The site on TsaE, the bacterial tRNA threonylcarbamoyladenosine biosynthesis protein, posed a mixed chemical problem. Leucine and tryptophan side chains lay among acidic residues and accessible backbone groups, so a binder had to cover nonpolar surface while leaving the polar groups either solvated or paired.

Target sequence: MKEIKTFTSCRPEETEEFAVELAKLFKPGDVVLLNGDLGSGKTFLVKAICKIWQNLDEPSSPTFTLINHYQGRVPVNHFDFYRLTCVAELDQLGWEEWINNISVTFIEWPRLIEEQLDSFYKLTIEMKGNCRYFTLLRSEKKQ

Starting minibinder, 64 residues: MTTKEEIEAFLPELERLMRERGLDPKLAVANLAQGLENYVNGKITEASILAMKSVYERVLEKHQ

Folding the sequences together gives this model.
Amino acid sequence: MKEIKTFTSCRPEETEEFAVELAKLFKPGDVVLLNGDLGSGKTFLVKAICKIWQNLDEPSSPTFTLINHYQGRVPVNHFDFYRLTCVAELDQLGWEEWINNISVTFIEWPRLIEEQLDSFYKLTIEMKGNCRYFTLLRSEKKQ
Amino acid sequence: MTTKEEIEAFLPELERLMRERGLDPKLAVANLAQGLENYVNGKITEASILAMKSVYERVLEKHQ
Repeated sequence: MKEIKTFTSCRPEETEEFAVELAKLFKPGDVVLLNGDLGSGKTFLVKAICKIWQNLDEPSSPTFTLINHYQGRVPVNHFDFYRLTCVAELDQLGWEEWINNISVTFIEWPRLIEEQLDSFYKLTIEMKGNCRYFTLLRSEKKQ
Repeated sequence: MTTKEEIEAFLPELERLMRERGLDPKLAVANLAQGLENYVNGKITEASILAMKSVYERVLEKHQ
């Protein structure tokens, strides 16, 4: 994993500023793993990016739906695998068919899927006090 | 046929075909059914629910 960017946000407005940077960086076909504890701001960040991409849907936490899709200027797949327990459940959802070259895919709670992926960003969110520390990594090419 | 009726008709076919092709349909059917509910409640657009259906059509096609 190669470090691409770090950011510190102590207010929601600063997280929205970071969302602008990420919206310029992420391109159709990118997969973005979101790693952070409950309440770290994963869904908030996805909503902020979707707003910049002018998606018409109302993004919401996919914890119970497992997969949400948001059409717009940049189509978005939004996964949350918090409730999944095994890789077989990923296969039942047809996870590979959701990932394509026209959408950006955000995956909350990615532990079961990470080893299945060749190319992705990993965004880690650490909470300390009133601040959130974002570290964006890029997967390295496998041989 | 309305988009709602199209998705409602597709759900039992998705379940039946996934089982025939050796796939457990439980999570996929629950996901699309929740998508339909979100569409009916105005939370997602027609384009979004139809895109979800298309993904599951590709899942079925891949496992023929």

All structures and binding effects described here were inferred by computation, and none was observed experimentally. Each step was made on the reference, meaning the best design up to that point, and compared with it.

## Step 1: V55P

Placed in the starting design, V55P shifted predicted binding very unfavorably. Binder Val55, in helix 3, had rested against target Glu97 and Trp98, whereas the variant could not be placed reliably. Proline removes a backbone hydrogen-bond donor and constrains a helix, which this particular sequence may have accommodated poorly. The substitution was discarded.

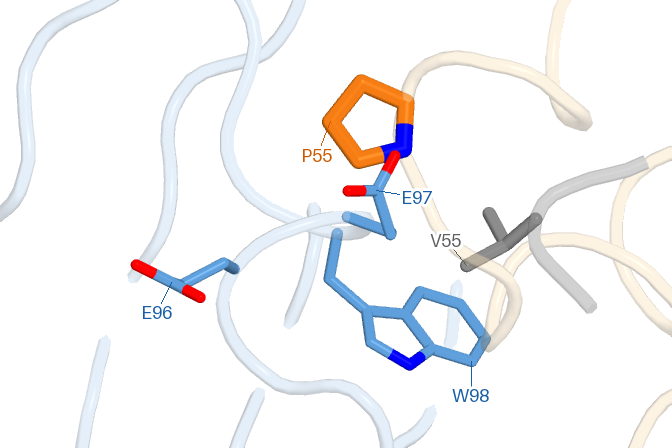
V55P overlaid on the earlier pose near target Glu96, Glu97 and Trp98, with the old side chain gray, the new one orange and target residues blue. These views use one predicted model apiece and draw its polar contacts as dashes; the text goes by what most predictions agree on, which may be fewer bonds.

## Step 2: M52L

M52L was modelled as a probable impairment and was not kept. Both side chains at this helix 3 position met target Trp98, but with leucine, binder Val55 and Val59 lost contact with target Glu97. The branched side chain may have seated the helix less well than flexible methionine did.

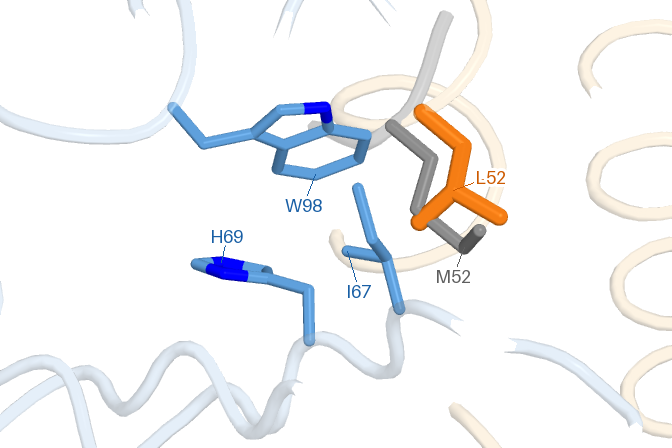
M52L beside target Ile67, His69 and Trp98.

## Step 3: L27K

With L27K, the binder's engagement with the target was expected to be impaired. Leu27, in binder helix 2, had contacted target Leu66, Glu89, Gln92 and Leu93. Lysine exchanged Gln92 for target Leu84 and formed a salt bridge with Glu89. The ion pair apparently did not repay the cost of placing a charge among leucines, and Leu27 was retained.

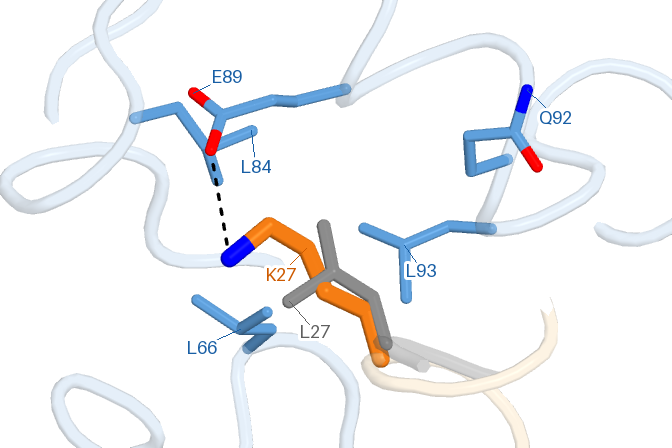
L27K among target Leu66, Leu84, Glu89, Gln92 and Leu93.

## Step 4: A28F

The predicted effect of A28F was weaker binding. Ala28, in binder helix 2, had only grazed target Gln92 and Leu93, and the variant gave no dependable binding geometry. There may have been too little room for an aromatic ring. Alanine stayed.

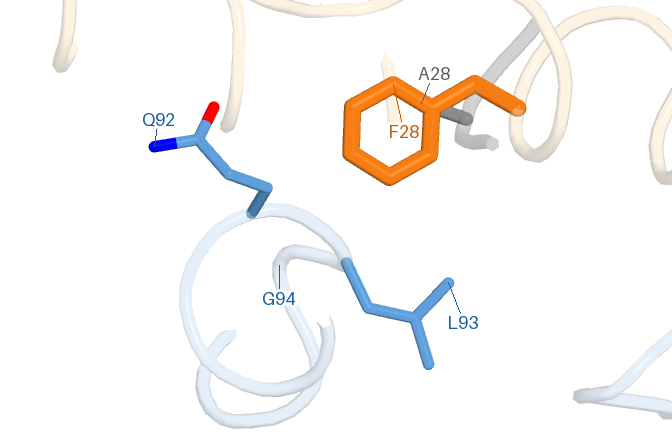
A28F near target Gln92, Leu93 and Gly94.

## Step 5: V40L

Introduced into the reference, V40L shifted computed binding favorably. Neither valine nor leucine at this helix 2 position made persistent contact with the target, so the contacts did not explain the gain. Leucine's greater helix propensity or altered packing within the binder may have contributed. The variant became the reference.

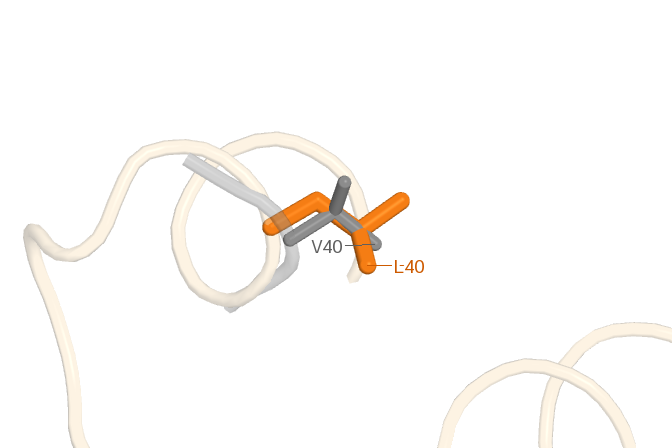
V40L, with no target residue close enough to be drawn.

## Step 6: I44L and V59F

I44L with V59F was modelled as a probable severe impairment. Binder Ile44, in a loop, had lain against target Asp57, and Val59, in binder helix 3, against target Glu97. The variant's position on the target was uncertain. Either a reshaped loop or the bulk of phenylalanine could have been responsible, and neither substitution was kept.

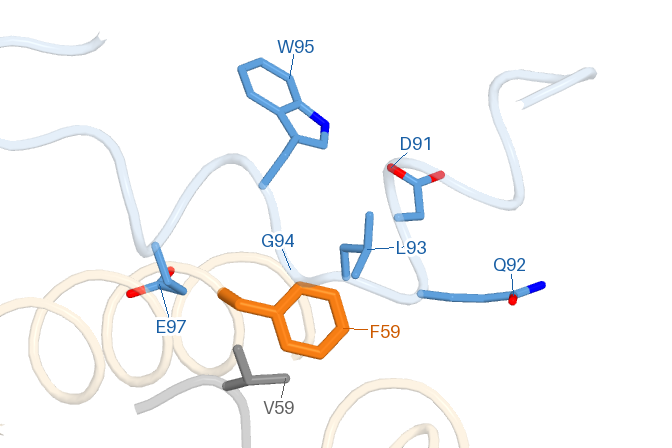
V59F overlaid on the earlier pose, near target Asp91 to Trp95 and Glu97.

## Step 7: L27V and N31L

When the binder took on L27V and N31L, both in helix 2, its predicted engagement was greatly impaired. Binder Leu27 had covered the patch around target Leu66 and Leu93, while binder Asn31 had hydrogen-bonded to the backbone of target Thr65 and Ile67. No reliable complex emerged. Valine has a shorter reach, and a leucine side chain cannot form those bonds, but the two effects could not be separated. Both substitutions were dropped.

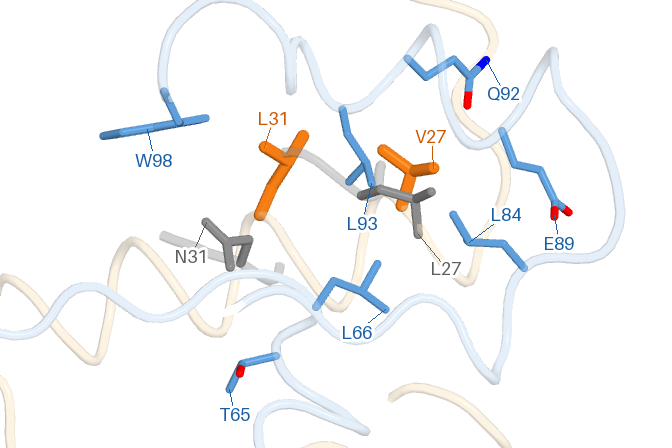
L27V and N31L, with target residues including Thr65, Leu66, Glu89 and Leu93.

## Step 8: R58L

The expected effect of R58L was much weaker binding. Arg58, in binder helix 3, had held target Glu97 through both a salt bridge and a hydrogen bond to its backbone. Leucine, whose side chain can supply neither, scarcely reached that residue. The loss of this polar anchor probably accounted for the decline, and arginine was retained.

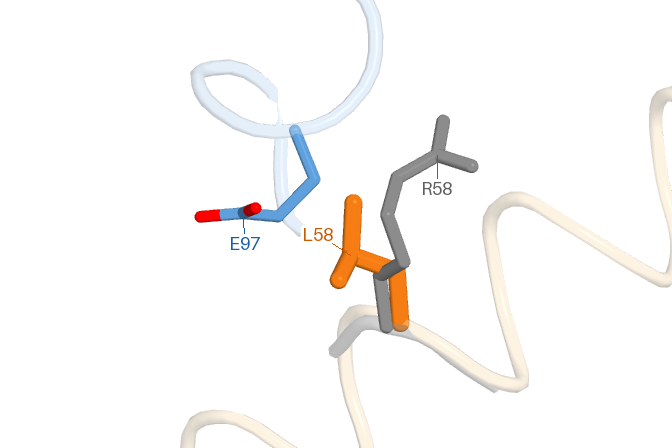
R58L beside target Glu97.

## Step 9: K62N

In the reference, K62N produced a large unfavorable shift in predicted binding. Lys62, in binder helix 3, had made only marginal contact with target Glu97, whereas asparagine hydrogen-bonded to it, so the contacts alone did not explain the result. Lysine had formed a salt bridge there in the starting design, and its charge may have mattered even without close contact. It was kept.

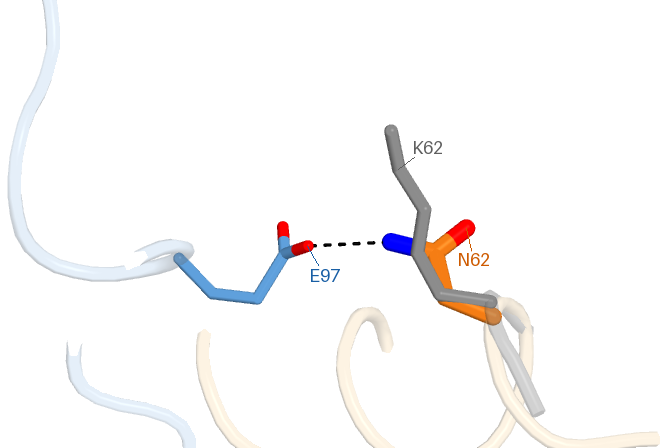
K62N beside target Glu97.

## Step 10: E37K and V59L

E37K with V59L was computed to be a probable improvement. Position 37, in binder helix 2, had no lasting target contact with either side chain, although the charge reversal may have suited the acidic site. In helix 3, Leu59 lay against target Gly94, where valine had met Glu97. The gain came despite the loss of the backbone hydrogen bond between binder Lys43 and target Glu58 and the salt bridge between binder Arg58 and target Glu97. This step alone could not apportion credit, and both substitutions entered the reference.

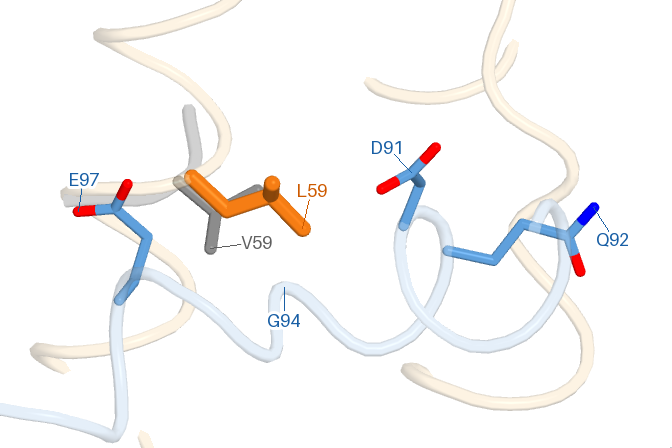
V59L near target Asp91, Gln92, Gly94 and Glu97.

## Step 11: A51S

With A51S, engagement was predicted to be impaired. Alanine and serine at this helix 3 position both just brushed target His69 and Gln71, leaving no explanation in the contacts. Serine's lower helix propensity or an unpaired hydroxyl may have carried a cost. The reference was unchanged.

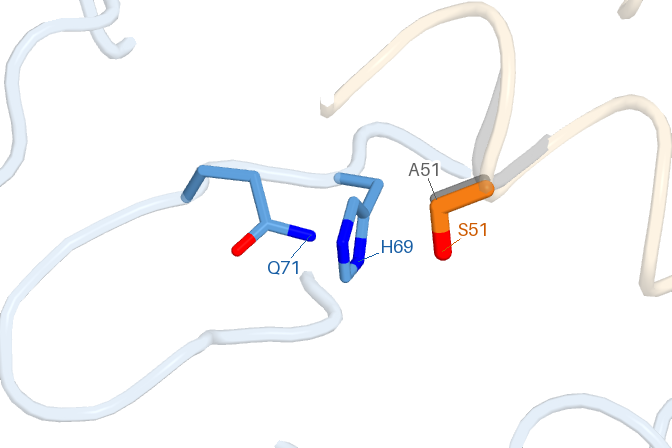
A51S near target His69 and Gln71.

## Step 12: D24E and L27V

The modelled effect of D24E with L27V was much weaker binding, and the pair was discarded. Binder Asp24, in a loop, had contacted target Gln92, and binder Leu27 had met target Leu66, Glu89 and Leu93. The variant had no well-defined placement. Its sharing L27V with step 7 cast suspicion on valine, although neither step isolated that substitution.

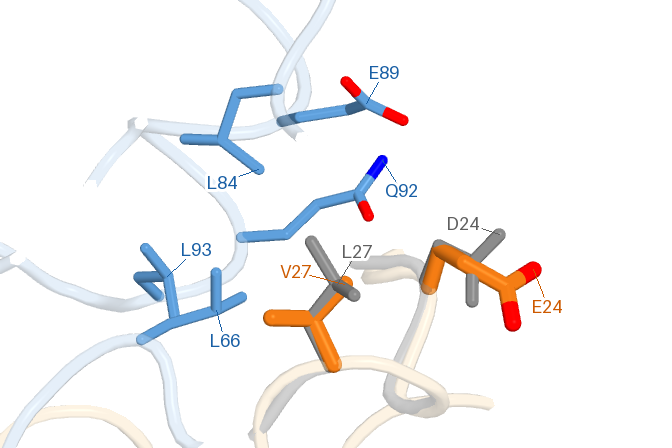
D24E and L27V near target Leu66, Leu84, Glu89, Gln92 and Leu93.

## Step 13: L59H

Placed in the reference, L59H left predicted binding about where it was. Histidine preserved the contact between binder helix 3 and target Gly94 and added a hydrogen bond to the backbone of target Asp91. Binder Arg58 also regained its salt bridge with target Glu97. The cost of desolvating these polar groups may have offset their new interactions. Leu59 remained in the reference.

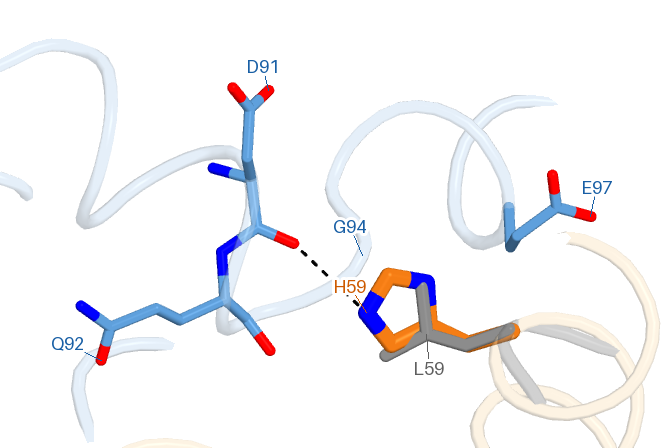
L59H near target Asp91, Gln92, Gly94 and Glu97.

## Step 14: L59V

L59V was modelled as a probable impairment and was not adopted. Restoring valine moved this helix 3 contact from target Gly94 back to Glu97, and binder Lys43 recovered its backbone bond to target Glu58. Because binder Lys37 was still present, the reversion indicated that leucine itself contributed in step 10. Leucine and histidine both reached Gly94, suggesting that this contact was useful.

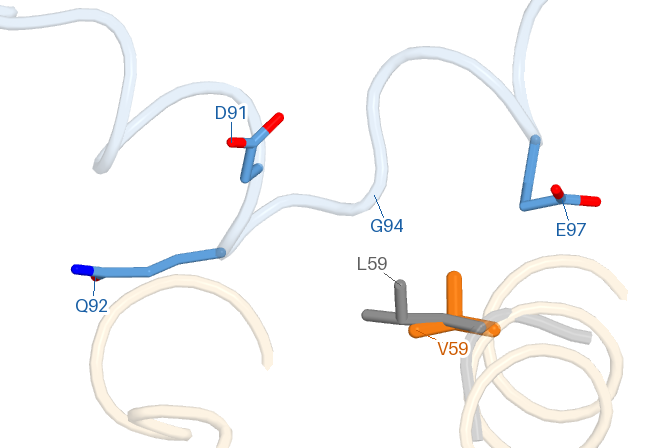
L59V near target Asp91, Gln92, Gly94 and Glu97.

## Step 15: V55H

When the binder took on V55H, its computed engagement was impaired. Histidine in helix 3 kept valine's contacts with target Glu97 and Trp98, reached Gly94, and hydrogen-bonded to Trp98 and the Leu93 backbone. Elsewhere, binder Asp24, Lys43 and Ile44 gained interactions. However, binder Tyr56 left target Trp98, and hydrogen bonds were lost from binder Thr45 to target Asp57 and from binder Arg58 to the target Glu97 backbone. The larger ring may have displaced more valuable contacts than it created, and it was not kept.

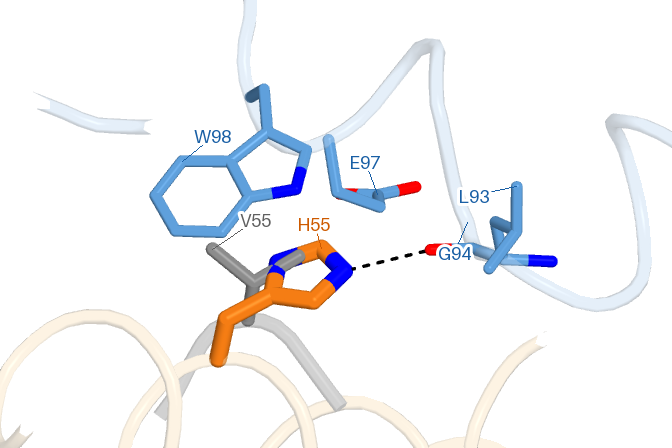
V55H among target Leu93, Gly94, Glu97 and Trp98.

## Step 16: D24S

The predicted effect of D24S was weaker binding. Serine in this binder loop touched target Gln92, as aspartate had. Binder Lys43, Thr45 and Ser48 gained contacts with target Glu58, Leu56 and His69, respectively, while binder Arg58 lost its packing against target Glu97. These mixed changes gave no clear explanation. Asp24 was retained.

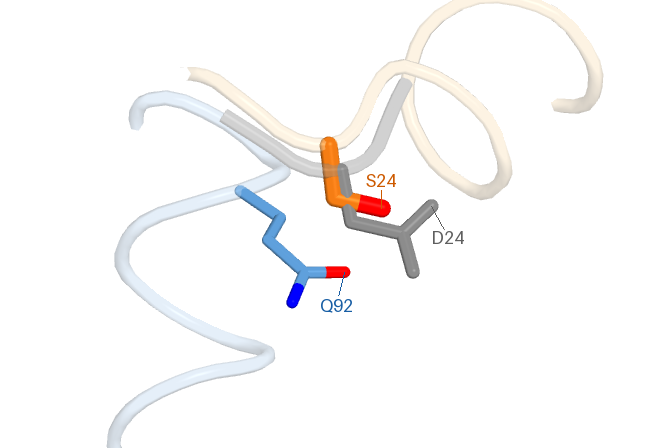
D24S beside target Gln92.

## Step 17: V55P

Introduced into the reference carrying E37K, V40L and V59L, V55P shifted predicted binding favorably and was kept. Proline in helix 3 lay against target Glu97 and Trp98, as valine had. Binder Arg58 regained its salt bridge with Glu97, and binder Lys43 its backbone bond to target Glu58. Binder Thr45 gave up a hydrogen bond to target Asp57 and gained contact with Leu56.

The same substitution had been strongly unfavorable in step 1. Proline may have adjusted the helix in a way that suited only the altered sequence, perhaps because Leu59 now sat one turn away, but the enabling change was not isolated.

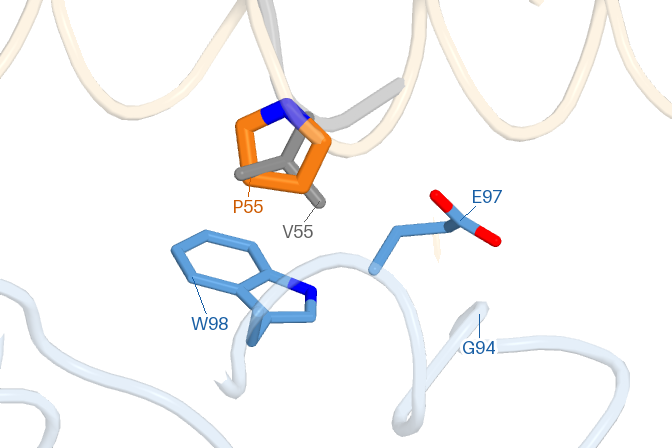
V55P near target Gly94, Glu97 and Trp98.

## Step 18: R58V

R58V was computed to be a probable severe impairment and was discarded. Arg58, in binder helix 3, had engaged target Glu97 by packing, a salt bridge and a hydrogen bond to its backbone. With valine, no trustworthy complex was obtained. As in step 8, a nonpolar side chain apparently could not replace arginine's reach, charge and donor groups.

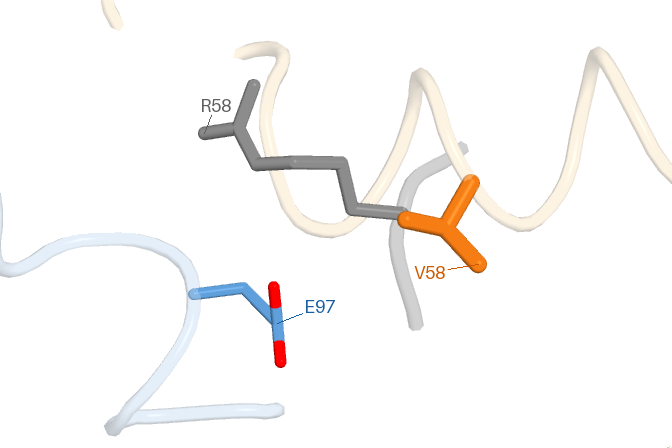
R58V overlaid on the earlier pose beside target Glu97.

## The final design and the site's preferences

The best design was that of step 17, which carried E37K, V40L, V55P and V59L. It was predicted to bind far better than the starting design, and its interface was modelled with confidence.

Final sequence: MTTKEEIEAFLPELERLMRERGLDPKLAVANLAQGLKNYLNGKITEASILAMKSPYERLLEKHQ

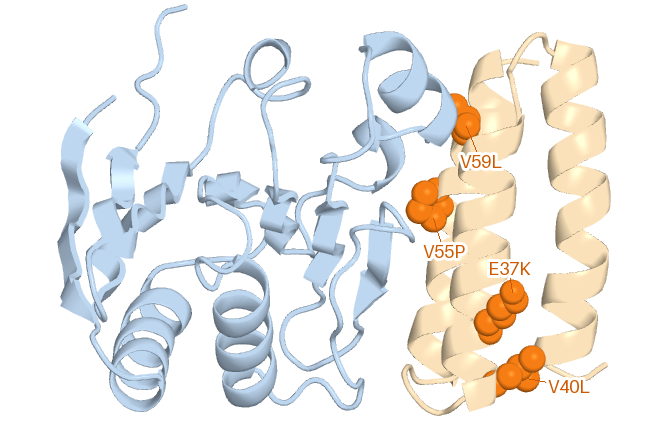
The final complex, with the target pale blue, the binder pale orange and the side chains that differ from the start as orange spheres.

In binder helix 2, the predictions favored leucine at position 27, against target Leu66, Glu89 and Leu93. They were also consistent with a need for asparagine at 31 to pair with the backbone of target Thr65 and Ile67, although it was never changed alone. Alanine was preferred at binder positions 28 and 51, and aspartate at 24. Binder residues 43 to 45 and Ser48 held the target loop from Leu56 to Glu58 through packing and hydrogen bonds. Away from the interface, binder Leu40 helped, while the separate value of Lys37 remained unknown.

In binder helix 3, the predictions favored Met52 and a compact residue at 55, which joined Tyr56 against target Trp98. Proline at 55 helped only alongside the other retained substitutions. Position 59 did best with leucine or histidine reaching target Gly94, and binder Arg58 and Lys62 supplied positive charge opposite target Glu97 and, for the lysine, Glu96. The predictions argued most clearly against removing either charge, and also against lysine at 27, bulky rings at 28 or 55, and adding hydrogen bonds at the expense of established contacts.